User: The target is the hydrogenase maturation factor HypA from Actinomycetes: MHELAIAESIVDAVCDKAVGRRVHRVTLRVGALTAVVPEAMRFCFDLAVEGTVADGAALEIVELPGAASCRSCGATVMLESPILLCSCGSADLAVTAGRELQIVSMEVG

The starting nanobody, numbered sequentially along its chain, is: QVQLVESGGGLVQAGDSLRLSCAASGLTISFYYMGWFRQAPGREREFVASIDTSGTPTYGTDSVKGRFAISRDNAKNTMYLQMNSLKPEDTAVYYCAATRKDSRGYPTSYWGQGTQVTVSS

Structure prediction before any mutation:
């Protein structure tokens, strides 16, 4: 699990965009299929921001569900478990949502 | 001067148990979120487990959850990681970390220097 490396990359991106301004809040969109653990992410974020313009920033995490399209029957499958199986019995799924890991917004000032 | 010192690592066989300790000096762990990370050769340092100030644990992966248990003993100013059913893939340097936010919202963080755990098959 790579939450520390992810947090460091997020902080780097946030600091680059802040252009020297203090960062007060960062909002992340995190998909259910990323295997990112929100509490671990918050801990790692606090470790990563120390000494940067994002020091002291609040981290808001918006969790998104997983979804896939069944290639056999065309149905949309909501992914709430690690088992990727359509109700039609197929395991041939194309993931359409749940792999997001992105900065949605940040507040500076 | 703040120090976090890991101990309890070593060479063990697959299936064995180890208990790691992280002894703190210069800070009072009861005010800190505490955590364990590990780094295998050629890999990035990864999150293993953390424990908040209330004693609530968080674990990184399903393969760690159920085998490892994080705990804290605030009276001894020490955090622990109990590692059971060890596997060769658990071989790594294990680091402890501590973080808290001050009254202004700024985090203060510390890292230990690491203890080697080697699990042979």

Expert: All structures and binding effects discussed here are computed predictions, not experimental measurements.

User: What does Y106F, in the binder's CDR3, do?

Expert: It is predicted to be beneficial. Y106 lies against target R22, D55 and G56, whereas F106 keeps only G56, and binder P107 also loses touch with D55. Dropping the hydroxyl may spare the cost of desolvating it, but the contacts alone don't explain the gain. This mutant becomes the parent sequence.

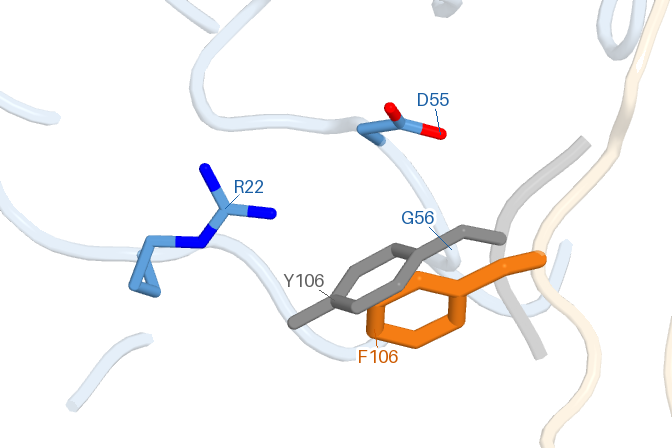
Y106F beside target R22, D55 and G56, with the old side chain gray, the new one orange and target residues blue. Dashes in these pictures mark polar contacts in a single prediction; some don't hold up in repeat predictions, and the text doesn't count them.

User: What about K101R, in the same loop?

Expert: Predicted affinity rises sharply. K101 forms a salt bridge with target D46. R101 keeps that bridge, rests against D46 and adds hydrogen bonds to the target backbone at D55 and A57. The broad guanidinium group probably suits this spot because it can engage an acid and backbone carbonyls at once. K101R joins Y106F in the parent sequence.

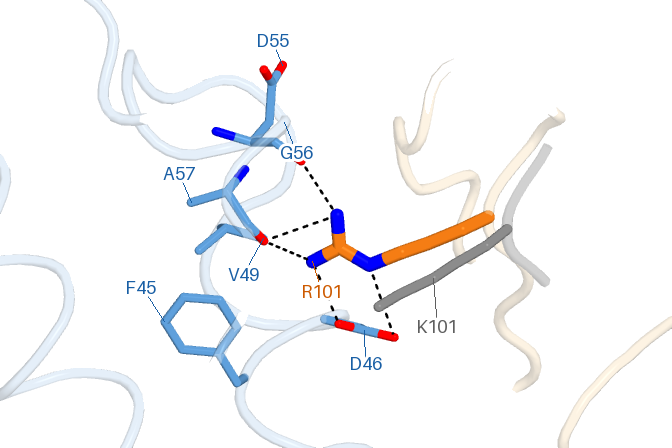
K101R with target D46, D55, A57 and their neighbors.

User: How does S50F in CDR2 fare?

Expert: It gives a large predicted loss. S50 sits against target F43, while the phenyl ring reaches E39 and A40 as well, and the binder shifts. New contacts appear elsewhere, but binder T58 leaves target E39 and binder R101 loses its hydrogen bond to target A57. The ring seems too bulky for the original fit.

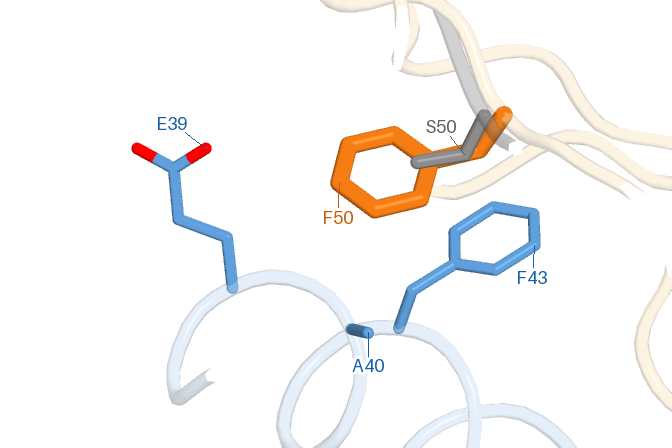
S50F near target E39, A40 and F43.

User: And S50T at that position?

Expert: This too is predicted to be strongly deleterious. Like serine, threonine touches target F43, but that ring loses its contact with binder F47 and gains one with binder A97. Even an added methyl group may disturb the packing around F43, so S50 stays.

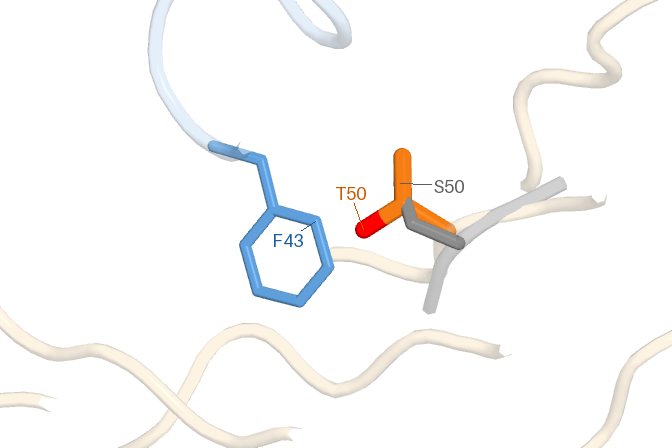
S50T next to target F43.

User: What happens with T99I in CDR3?

Expert: The mutant is predicted to bind much more weakly. T99 contacts target F43, and isoleucine extends to D46 and L47. Binder E46 picks up target H2, but binder F47 and W111 part from target F43 and L4, respectively. The longer side chain may gain its local contacts at the expense of framework packing.

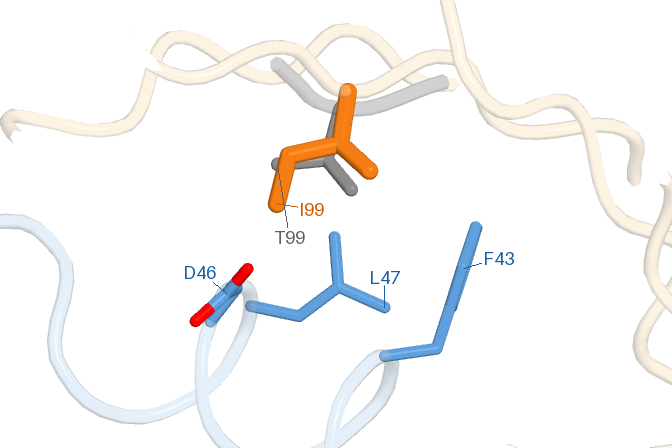
T99I among target F43, D46 and L47.

User: What is the effect of T58S in CDR2?

Expert: Predicted affinity falls steeply. T58 rests on target E39, while serine only grazes V37 and E39. Across the interface, binder S109 loses its hydrogen bonds to target E50. The threonine methyl may help seat the binder, though the link to that distant change is unclear.

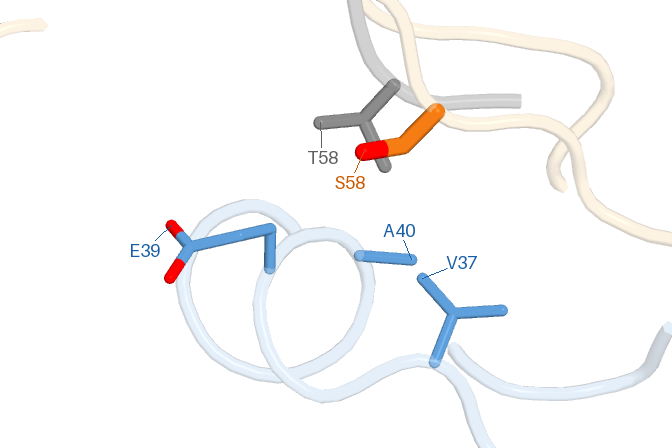
T58S with target V37, E39 and A40.

User: What if R101 in CDR3 is mutated, as R101F?

Expert: That is a large predicted loss. Arginine supplies the salt bridge to target D46 and hydrogen bonds to the D55 and A57 backbone, none of which a phenyl ring can make. This is the likely cause, although the mutant cannot be placed reliably on the target, so its contacts are unknown.

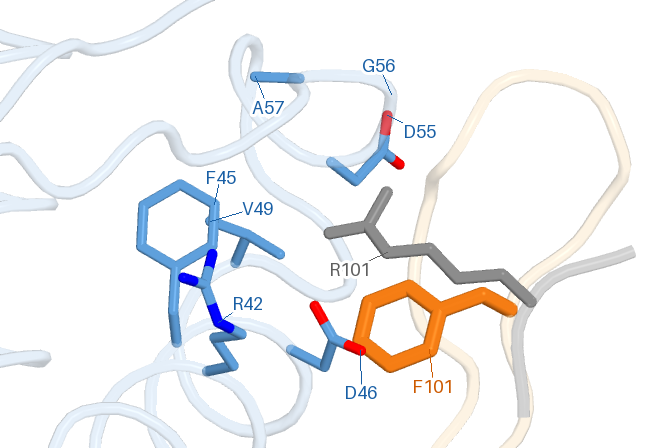
R101F laid onto the parent's pose, near target D46, D55 and A57.

User: How about T108N, further along CDR3?

Expert: It is predicted to be neutral. T108 only brushes target E50, and asparagine finds no consistent partner. A side chain so peripheral probably has little to lose, and the parent sequence keeps T108.

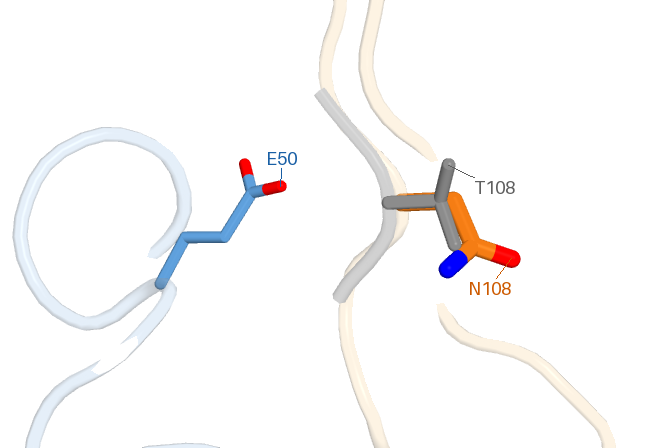
T108N beside target E50.

User: And S109A, next door?

Expert: The mutation is predicted to be highly deleterious. S109 hydrogen-bonds to target E50 through both backbone and side chain, and with alanine the modelled complex becomes uncertain. Alanine retains the backbone groups but lacks the hydroxyl, which suggests that the side-chain bond helps anchor this end of CDR3.

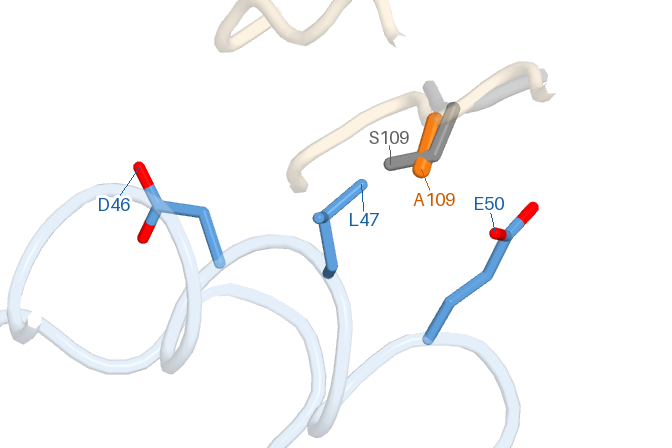
S109A with target D46, L47 and E50.

User: Back at position 108, what does T108S do?

Expert: Predicted affinity is about unchanged. Serine skims target E50 just as threonine does, so the methyl group appears to matter little here. The mutation is not carried forward.

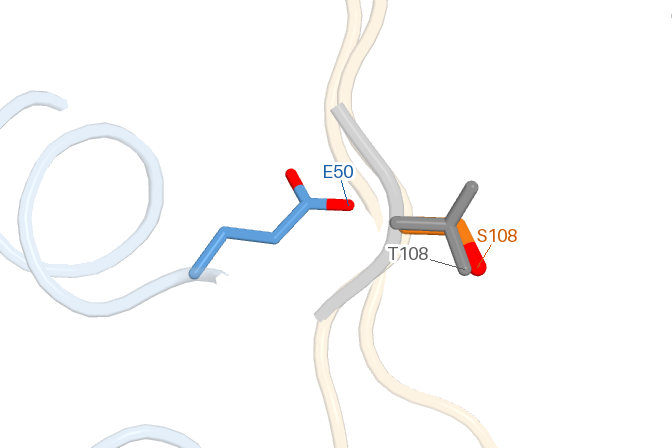
T108S near target E50.

User: What comes of G105A in CDR3?

Expert: There is no clear predicted gain or loss. G105 lies at the fringe of target D55 and G56, and alanine makes no lasting contact. Binder T99 gains a contact with target D46 while binder F106 loses one with target G56, changes that may offset each other. G105 stays.

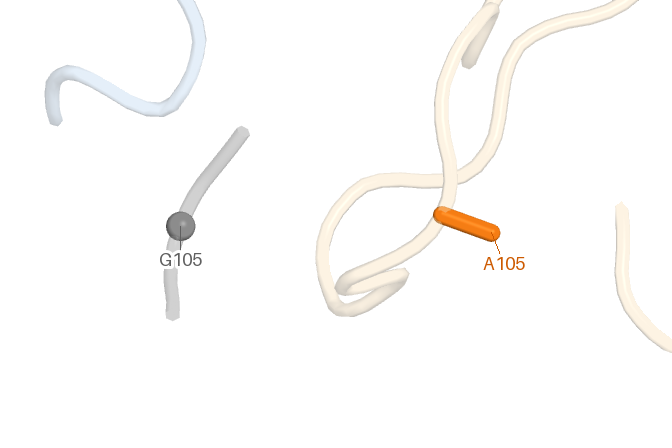
G105A with the old binder laid onto the new pose and no target residue close enough to draw.

User: What about S50D in CDR2?

Expert: This mutant is predicted to bind far more weakly. The serine's contact is with target F43, and no dependable arrangement emerges for aspartate. In the parent's geometry, its negative charge would sit against an aromatic ring and near target E39, so desolvation and repulsion are plausible costs.

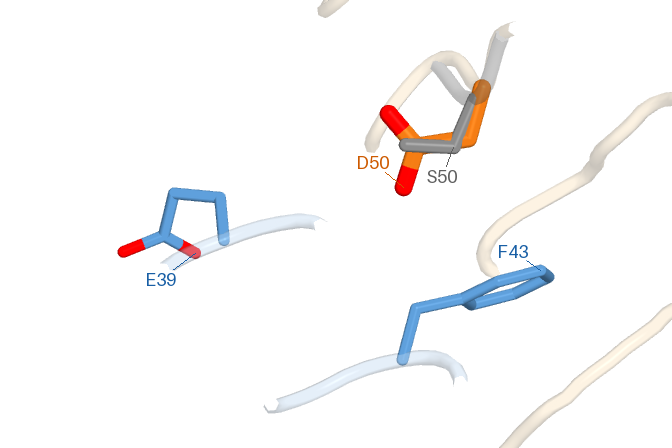
S50D laid onto the parent's pose, with target E39 and F43.

User: How does P107S in CDR3 turn out?

Expert: It brings a predicted gain. In the parent sequence, P107 leans on target E50 and D55. Serine keeps the E50 contact, hydrogen-bonds to the backbone of target D46 and uses its own backbone to bond with D55. Binder T99 also reaches target L47. Proline has neither a hydroxyl nor an amide hydrogen, so serine probably satisfies polar groups that proline can only cover. P107S enters the parent sequence alongside K101R and Y106F.

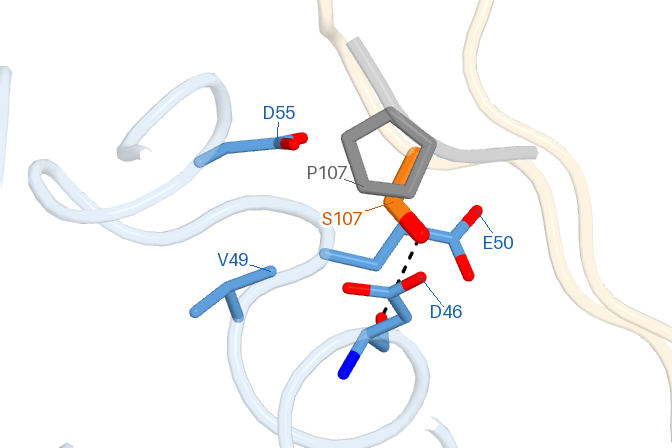
P107S among target D46, V49, E50 and D55.

User: On that background, what does the reversion F106Y do?

Expert: It is predicted to be neutral. Here F106 touches target D55 and G56, while tyrosine keeps only D55, and binder A97 gains a contact with target F43. The earlier advantage of phenylalanine therefore seems to depend on the surrounding loop, which now carries R101 and S107. F106 is retained.

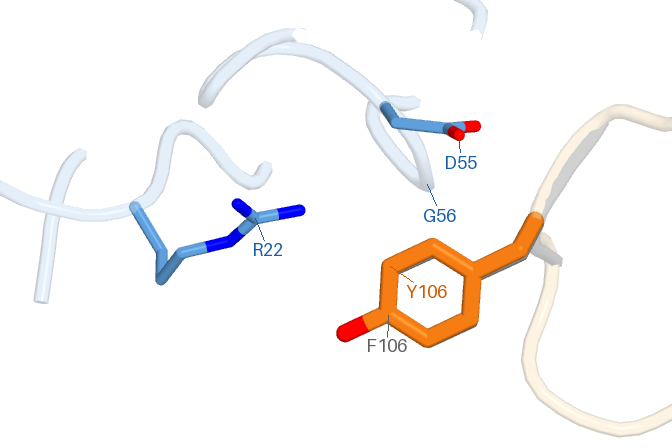
F106Y beside target R22, D55 and G56.

User: And R101F, now that S107 is present?

Expert: Predicted affinity again falls a long way. The parent's arginine bridges to target D46 and bonds to the A57 backbone, whereas the phenylalanine mutant has no trustworthy placement. The hydrogen bonds from binder S107 apparently cannot stand in for those of arginine.

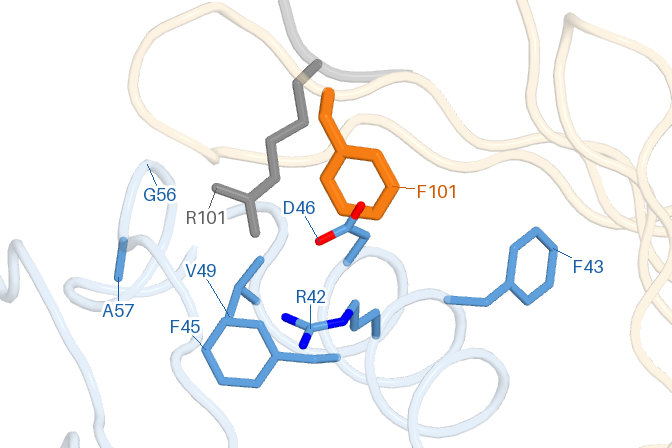
R101F laid onto the parent's pose, near target F43, D46 and A57.

User: What does T99V do in CDR3?

Expert: The mutant is predicted to bind about as tightly as the parent sequence, which keeps T99. Threonine contacts target F43 and L47, and the similarly shaped valine adds D46. Isoleucine touches the same residues yet fares much worse, so size may matter more than the hydroxyl, although those mutants have different parents.

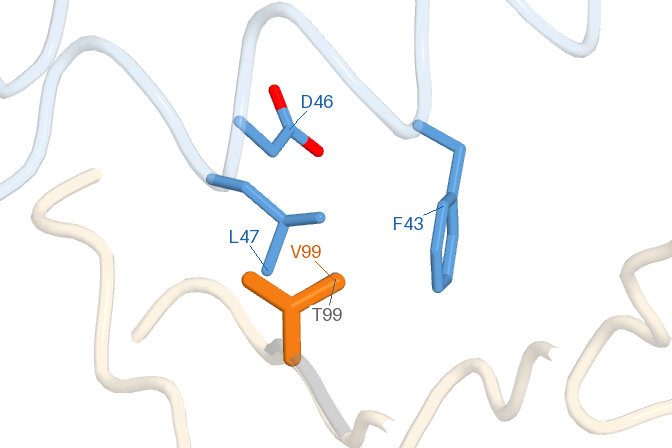
T99V among target F43, D46 and L47.

User: How does T108S behave in this parent sequence?

Expert: Once more it is predicted to be neutral. Either side chain makes only glancing contact with target E50, consistent with position 108 staying peripheral after its neighbor changes. T108 remains.

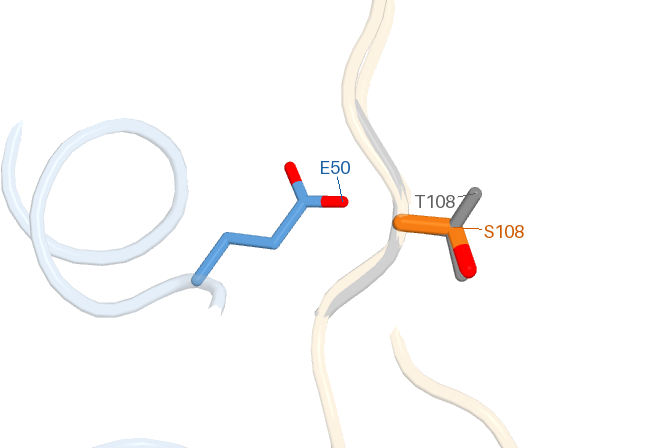
T108S next to target E50.

User: What about A97V, at the base of CDR3?

Expert: Predicted affinity holds roughly steady. Alanine scarcely reaches target F43 and L47, while valine settles against both. Binder T58 gains target A40, but binder R45 loses target L4. The extra hydrophobic contact may be balanced by that rearrangement, and the mutation is not kept.

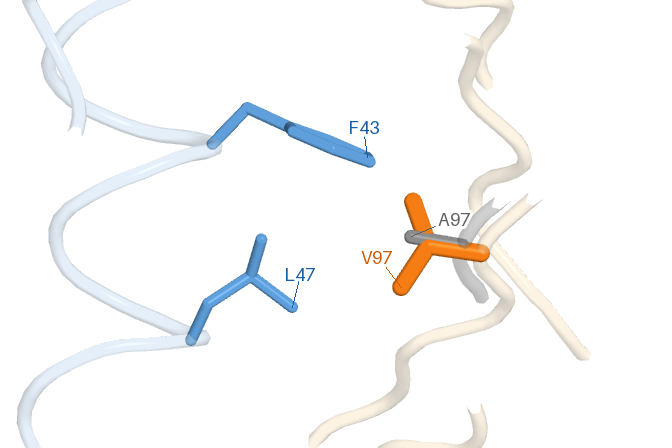
A97V with target F43 and L47.

User: And T58K in CDR2?

Expert: It is predicted to be strongly deleterious. T58 lies against target E39, and although lysine could in principle pair with that acid, the mutant yields no reliable model of the complex. Taken with T58S, this suggests that threonine's compact, branched shape matters more than an opposite charge.

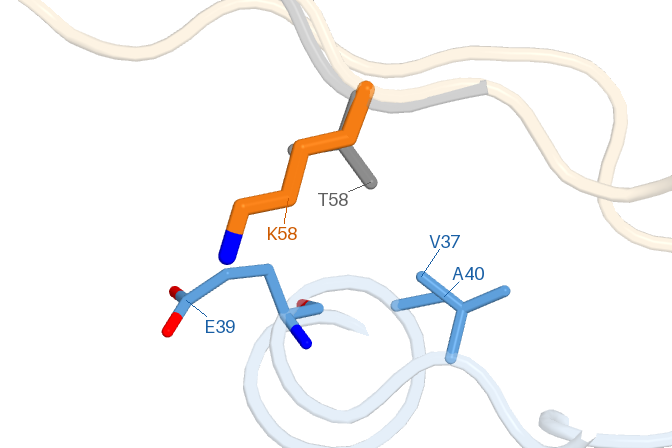
T58K laid onto the parent's pose, with target V37, E39 and A40.

User: Which design comes out best overall?

Expert: The nanobody carrying K101R, Y106F and P107S is predicted to bind much more tightly than the starting one, and its interface is modelled with confidence.

Its sequence is: QVQLVESGGGLVQAGDSLRLSCAASGLTISFYYMGWFRQAPGREREFVASIDTSGTPTYGTDSVKGRFAISRDNAKNTMYLQMNSLKPEDTAVYYCAATRRDSRGFSTSYWGQGTQVTVSS

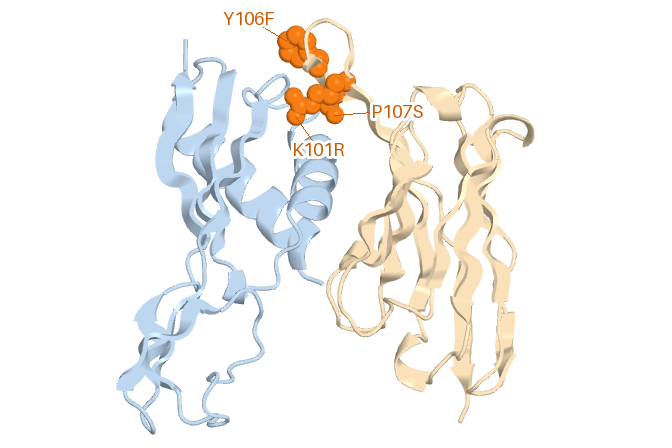
The whole final complex, with the target pale blue, the binder pale orange and the K101R, Y106F and P107S side chains as orange spheres.

User: What does this target want from a binder?

Expert: The predictions favor a hydrophobic face over the target's helical residues L4, A40, F43, C44 and L47. Binder Y33, F37, R45, F47 and W111 supply much of that packing, though none is mutated here. Around target F43 they favor compact side chains: serine at binder position 50, threonine or valine at 99, and alanine or valine at 97. Threonine is preferred at 58, against target E39.

Beside that patch, the predictions favor hydrogen-bond donors in CDR3 for the target's acids and exposed backbone. Binder R101 serves target D46 and A57, binder S107 serves D46 and D55, and binder S109 serves E50. With those in place, either phenylalanine or tyrosine suits position 106, while 105 and 108 tolerate the modest changes tried.

They disfavor a larger or acidic residue at binder position 50, isoleucine at 99, serine or lysine at 58, phenylalanine at 101 and removal of the hydroxyl at 109. Touching more of the target does not by itself raise predicted affinity, especially when existing packing is lost in exchange.